Side-chain swaps in a nanobody against an importin N-terminal domain-containing protein

The target was an importin N-terminal domain-containing protein: MPAIMTMLADHAARQLLDFSQKLDINLLDNVVNCLYHGEGAQQRMAQEVLTHLKEHPDAWTRVDTILEFSQNMNTKYYGLQILENVIKTRWKILPRNQCEVVKHRKQSM

The starting nanobody, numbered sequentially along its chain, was: EVQLVESGGGLVQAGESLRLSCAASGSISNIDYMGWYRQPPGKQREGVAAIYFDDGLWYAESVKGRFAISKANAKNTVYLQMNSLRPEDTAVYYCKVLKDLTAYWGQGTQVTVSS

Here is the predicted structure of the unmutated complex.
Amino acid sequence: MPAIMTMLADHAARQLLDFSQKLDINLLDNVVNCLYHGEGAQQRMAQEVLTHLKEHPDAWTRVDTILEFSQNMNTKYYGLQILENVIKTRWKILPRNQCEVVKHRKQSM
Amino acid sequence: EVQLVESGGGLVQAGESLRLSCAASGSISNIDYMGWYRQPPGKQREGVAAIYFDDGLWYAESVKGRFAISKANAKNTVYLQMNSLRPEDTAVYYCKVLKDLTAYWGQGTQVTVSS
């Protein structure tokens, strides 16, 4: 019966995307496992939830918790993907004058 | 947009070895994960072995010590060396890649181990 999977998907979306609540590491581990080991609708649900979480403006606040407390290798790798995305986003958002200073330092060797 | 081609499957006797290959092509920048899965007859697909972007490795308990995953970075190819094969290793073996949280699957290659 897919009813349990449907309830889990709704719960996962509400909990994981609500940054006013404590991160539920076990729930995150379950969703990440659906991405890596699931298929079909389960895998697509995991992709959708994890993409929205990674792209959330506050996602960076979860990285330390994920890396410290998850016992799931795939979840730790997902945390690193959030960190990578934050770095890319911050680089693009940096004020123009700061970007020019950084470019100058890299070019001057 | 990622295409995966598996090869190396076949029919072997118990105790023998096979080496599977999975070559990735297309839009292959930012691949974070390459892994092998298998689907035994009448069963759900299960993970076998994987390699991550930092060369970290994972193996299912049922294959530890018998199977070894490796990759050739220049070719974007991952290999699965399967030693000491058993009849229960009989399955269609699939390659999977994750790129930016999107999964791409190969079409599979049959491995049959006779007793």

All structures and binding outcomes described here were computed, not measured.

The first step, L101T, ranked far lower than the starting design. In the binder's CDR3 loop, L101 had nestled against the target's L50, T51, K54 and Y78. With threonine, no reliable binding pose emerged. This shorter, more polar side chain probably could not cover the surface that leucine had filled.

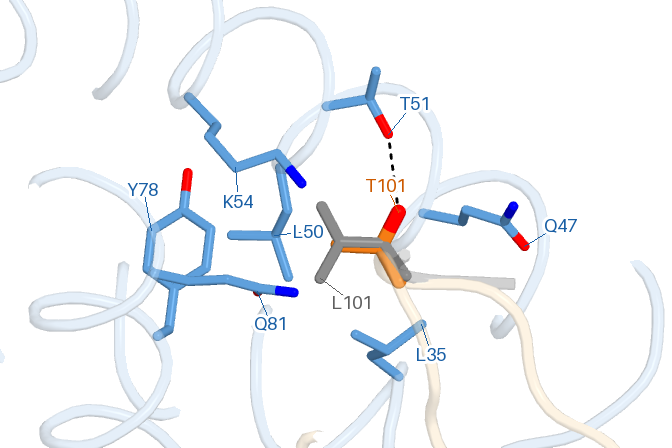
L101T is shown with the old side chain in gray, the new one in orange and target residues, including L50, T51, K54 and Y78, in blue. Dashes in these pictures mark polar contacts in a single prediction; a bond that most other predictions lack is treated as absent in the text.

With Y52R, predicted affinity fell steeply. Y52 in CDR2 had lain against the target's M73, N74 and Y77 and hydrogen-bonded to N74. The arginine variant could not be placed with confidence, suggesting that a flexible, charged chain was a poor substitute for the flat ring.

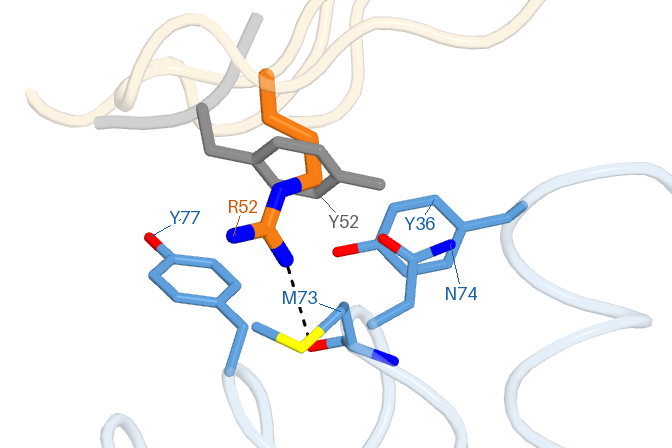
Y52R is shown beside target residues Y36, M73, N74 and Y77.

The third step, D54N+L101T+T102D, was predicted to impair binding severely. The binder's D54 had touched and hydrogen-bonded to target Y77, and its T102 had hydrogen-bonded to target Q47. The new pose was uncertain. Because L101T alone had already done great harm, this step revealed little about the other two swaps.

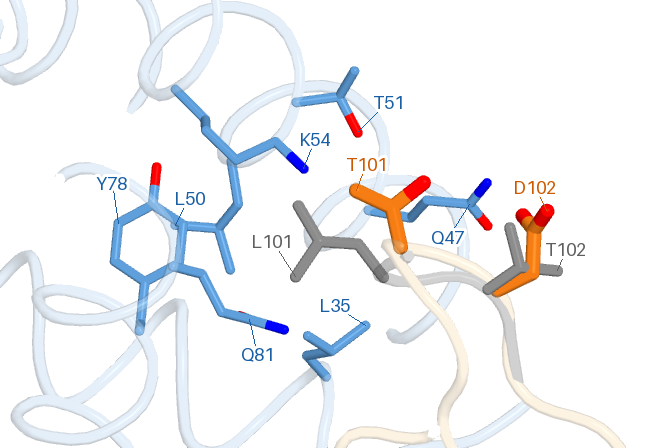
L101T and T102D are overlaid on the earlier pose, near target Q47, L50, K54 and Y78.

D32S+Y52Q+T102E ranked lower than the starting design. The original residues had formed hydrogen bonds to the target's Q81, N74 and Q47, respectively, and the variant had no dependable pose. Losing the ring at binder position 52 may have mattered, although the drop was smaller than with Y52R and could not be assigned to one swap.

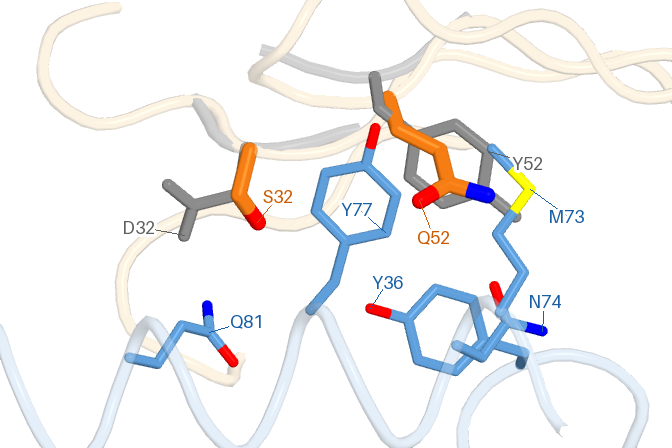
Y52Q and D32S are overlaid on the earlier pose, near target M73, N74, Y77 and Q81.

Next came Y33W+D54A+A103S, and predicted affinity fell sharply. The binder's Y33 had rested against target Y36, and its A103 against target Q43. Alanine could not keep the side-chain hydrogen bond from D54 to target Y77, which offered one explanation, but three simultaneous swaps and an unresolved pose left the cause open.

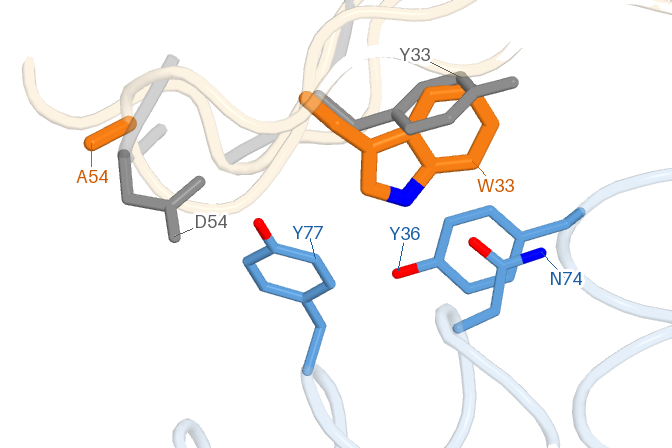
Y33W and D54A are laid onto the earlier pose, with target Y36, N74 and Y77.

L101N ranked far lower than the starting design and gave no trustworthy pose. Asparagine is close to leucine in size but ends in a polar amide. The patch around target L50 and Y78 therefore seemed to require a nonpolar surface as well as bulk.

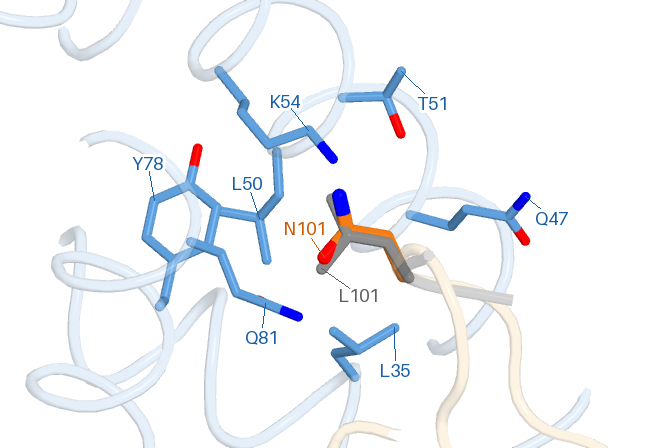
L101N is laid onto the earlier pose, among target L50, T51, K54 and Y78.

The seventh step, L101D, was predicted to impair binding greatly, and its placement was unclear. Aspartate might in principle have paired with target K54. Any such attraction was probably outweighed by the loss of leucine's packing and the cost of stripping water from a charged group.

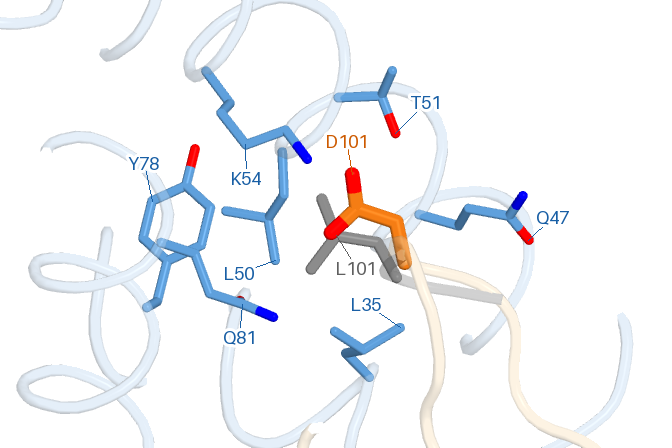
L101D is superimposed on the earlier pose, near target L50, T51 and K54.

For Y33Q+L101D+A103N, predicted affinity fell a long way. All three swaps put strongly polar groups where the binder had relied on packing, including against target Y36 and Q43, and no convincing complex emerged. L101D could have accounted for the loss by itself.

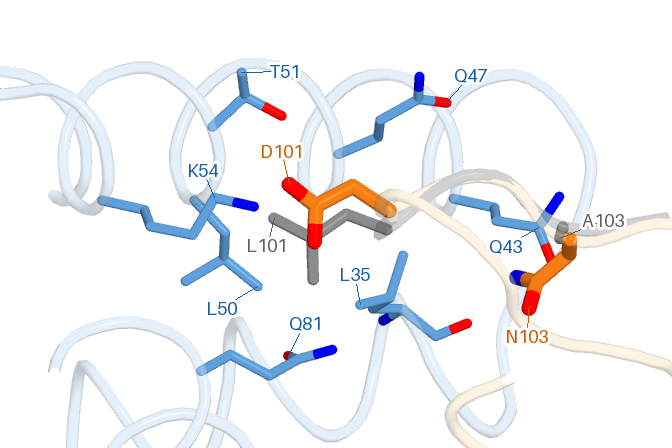
L101D and A103N are superimposed on the earlier pose, near target Q43, Q47, L50 and K54.

L101M+T102Q+A103T ranked far lower than the starting design, with an uncertain pose. Methionine kept binder position 101 hydrophobic but lacked leucine's branched shape, while the other swaps enlarged the residues facing target Q47 and Q43. Either a poorer fit or crowding could have been responsible.

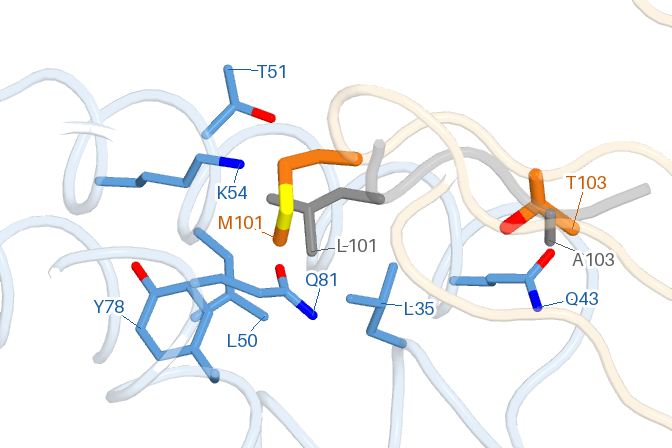
L101M and A103T are shown with target Q43, L50, T51, K54 and Y78.

The single swap F53I was predicted to impair binding severely. F53 in CDR2 had leaned on the target's Y77 and L80, whereas the isoleucine variant could not be reliably positioned. Hydrophobicity alone was apparently insufficient here, and the reach and flat face of the ring probably mattered.

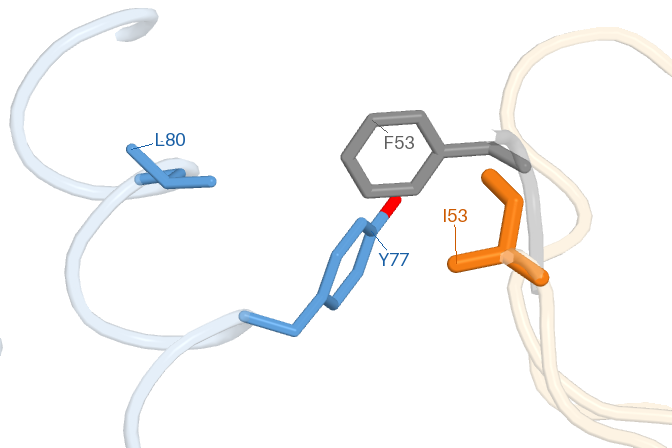
F53I is shown beside target Y77 and L80.

With D32N+K96I+T102M, predicted affinity fell steeply. The binder's K96 had hydrogen-bonded to the backbone of target L35 and Y36, and to target Q43. An isoleucine side chain can make none of these bonds. The other swaps altered the partners of target Q81 and Q47, however, and the doubtful pose could not separate their effects.

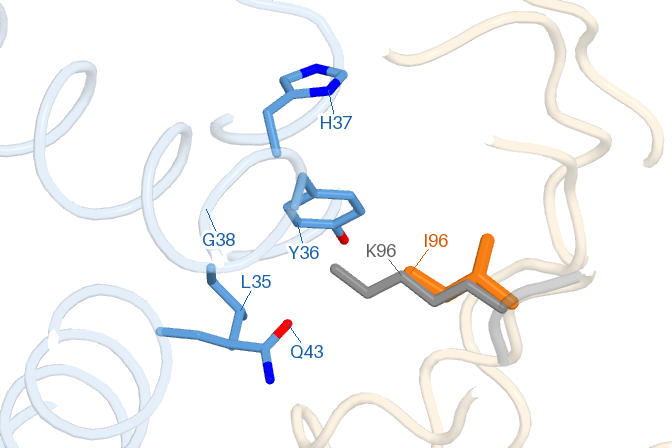
K96I is overlaid on the earlier pose, near target L35, Y36, H37, G38 and Q43.

The twelfth step, W58F, ranked lower than the starting design. The binder's W58 had only grazed target H37, and phenylalanine made no lasting contact. Elsewhere, binder D32 no longer sat close to the like-charged target E84, which would ordinarily be favorable. These small contact changes did not clearly explain the decline.

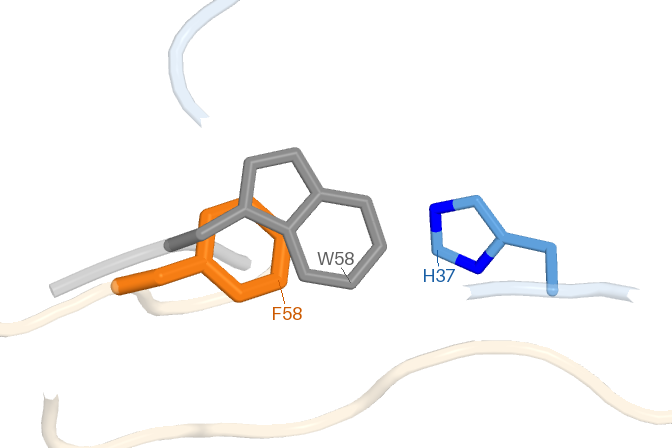
W58F is shown with target H37.

D32L+L57I+L101Q was predicted to impair binding greatly and produced no settled pose. Leucine could not keep the hydrogen bond from binder D32 to target Q81, while binder L57 had only brushed target M73. Given the earlier polar replacements of L101, glutamine was a plausible cause, though it was not tested alone.

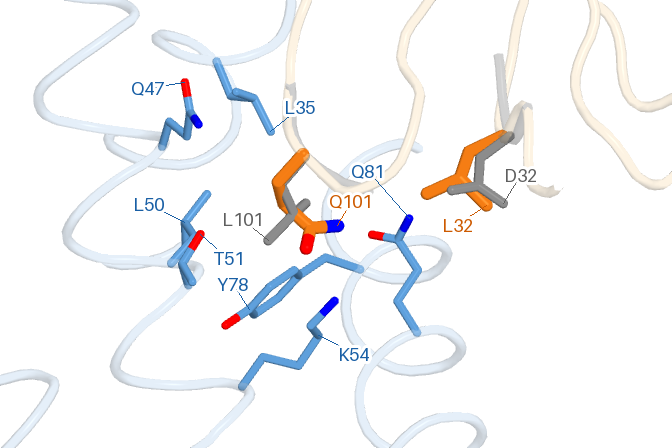
L101Q and D32L are laid onto the earlier pose, near target L50, K54, Y78 and Q81.

Y52P ranked far lower than the starting design, and its position on the target was unresolved. Proline removed the ring that had packed against target M73 and Y77, along with the hydroxyl available for bonding to target N74. Its rigid backbone may also have distorted CDR2.

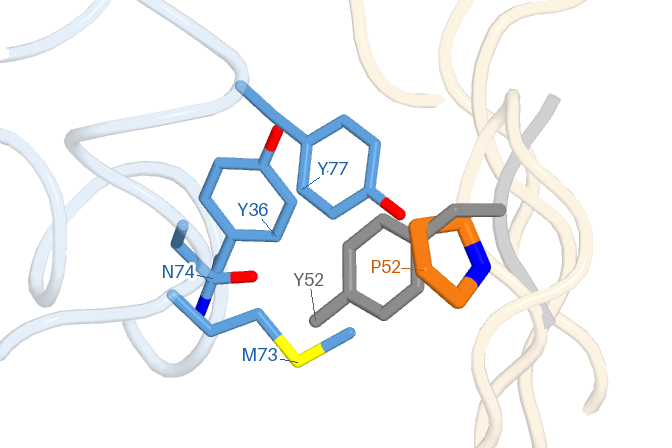
Y52P is superimposed on the earlier pose, with target Y36, M73, N74 and Y77.

With G56N, predicted affinity rose, and this variant became the best design so far. Glycine in CDR2 had scarcely reached target M73 and Y77, whereas asparagine packed against M73. The binder's K96 and T102 also gained packing against target Y36 and Q47, respectively, and its D32 was no longer near target E84. A side chain in this previously empty spot probably extended the contact surface. N56 was carried forward.

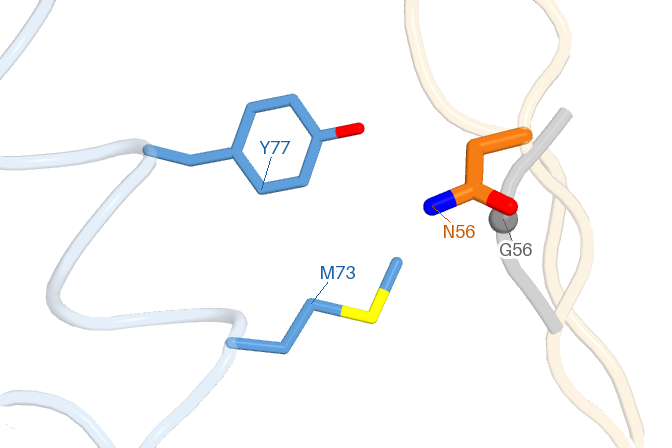
G56N is shown beside target M73 and Y77.

Adding D32H+Y33W+K99D was predicted to improve binding greatly, and all three swaps joined N56 in the best design so far. In CDR1, D32 had hydrogen-bonded to target Q81; H32 instead packed against Q81 and hydrogen-bonded to target E84. W33 kept the contact with target Y36 using a larger ring. Neither lysine nor aspartate at binder position 99 touched the target consistently.

Elsewhere, the binder's Y37 and R45 gained hydrogen bonds to target H37, the latter to its backbone, while packing of binder Y37 against target Y36 and of binder L101 against target L35 was lost. Histidine plausibly suited the acidic E84 better than aspartate had, but no swap could be credited alone. The presence of Y33W here suggested that D54A or A103S had been the trouble in the fifth step.

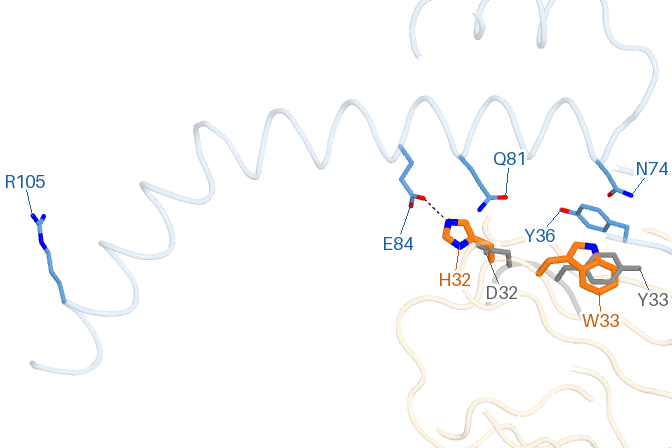
D32H and Y33W are shown with target Y36, N74, Q81, E84 and R105.

K96Y ranked far lower than the best design so far. Lysine had packed against target Y36 while hydrogen-bonding to target Q43 and the backbone of L35 and Y36. The tyrosine variant had no reliable pose. Backbone carbonyls near the end of a helix often favor a positive group, which may explain why neither design lacking this lysine fared well.

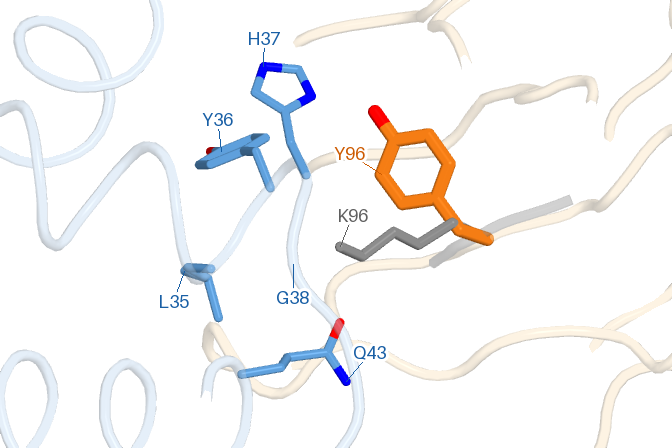
K96Y is overlaid on the earlier pose, beside target L35, Y36, H37, G38 and Q43.

N56E left predicted affinity about unchanged and was not kept. In the best design so far, binder N56 hydrogen-bonded to target Y77, whereas glutamate only skimmed target M73 and Y77. That particular bond therefore seemed dispensable.

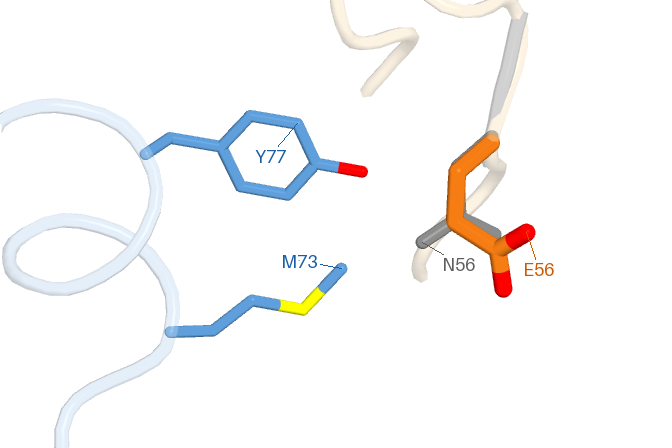
N56E is shown next to target M73 and Y77.

With D54F, predicted affinity fell sharply. Aspartate had packed against and hydrogen-bonded to target Y77, but phenylalanine found no stable partner. The binder's H32 traded its contacts with target Q81 and E84 for packing against Y77, and its R45 lost the bond to the target H37 backbone. New contacts from binder F53 to target M73 and from binder K96 to the target G38 backbone did not compensate. The small polar residue may have helped hold the surrounding interface in register.

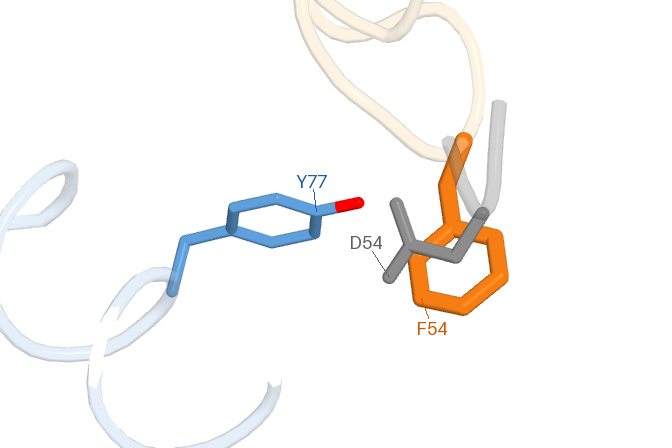
D54F is shown beside target Y77.

The best design overall was D32H+Y33W+G56N+K99D, which ranked far higher than the starting nanobody and had a confidently predicted interface: EVQLVESGGGLVQAGESLRLSCAASGSISNIHWMGWYRQPPGKQREGVAAIYFDDNLWYAESVKGRFAISKANAKNTVYLQMNSLRPEDTAVYYCKVLDDLTAYWGQGTQVTVSS

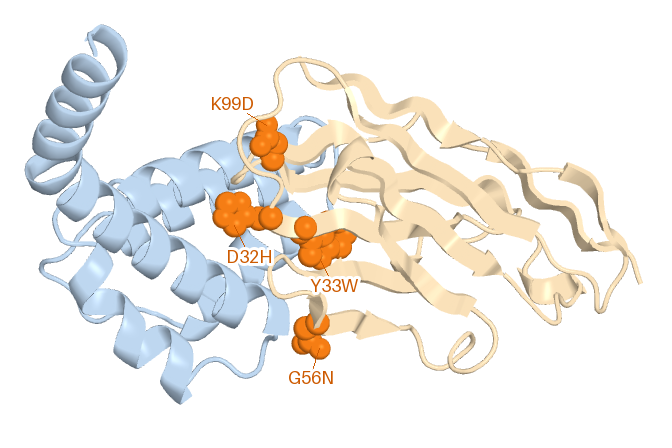
The whole final complex is shown with the target in pale blue, the binder in pale orange and the side chains that differ from the start as orange spheres.

For this target, the predictions favored a CDR3 with leucine at 101 against the target's L50, T51, K54 and Y78, and lysine at 96 bonding to the backbone of target L35 and Y36. In CDR2 they favored aromatic rings at 52 and 53 and aspartate at 54, all gathered around target Y77, with tryptophan retained at 58. Position 56 did better with asparagine than glycine and also accepted glutamate. Histidine at 32, facing target Q81 and E84, and tryptophan at 33, facing target Y36, were favored as a set with aspartate at 99. The final model also drew on binder residues that were never varied, including Y37 and L98 around target Y36, and R45 and D100 in salt bridges with target E39 and K54. The predictions argued against polar or charged residues at 101, losing the ring at 52 or 53, and placing a bulky aromatic side chain at 54 or 96.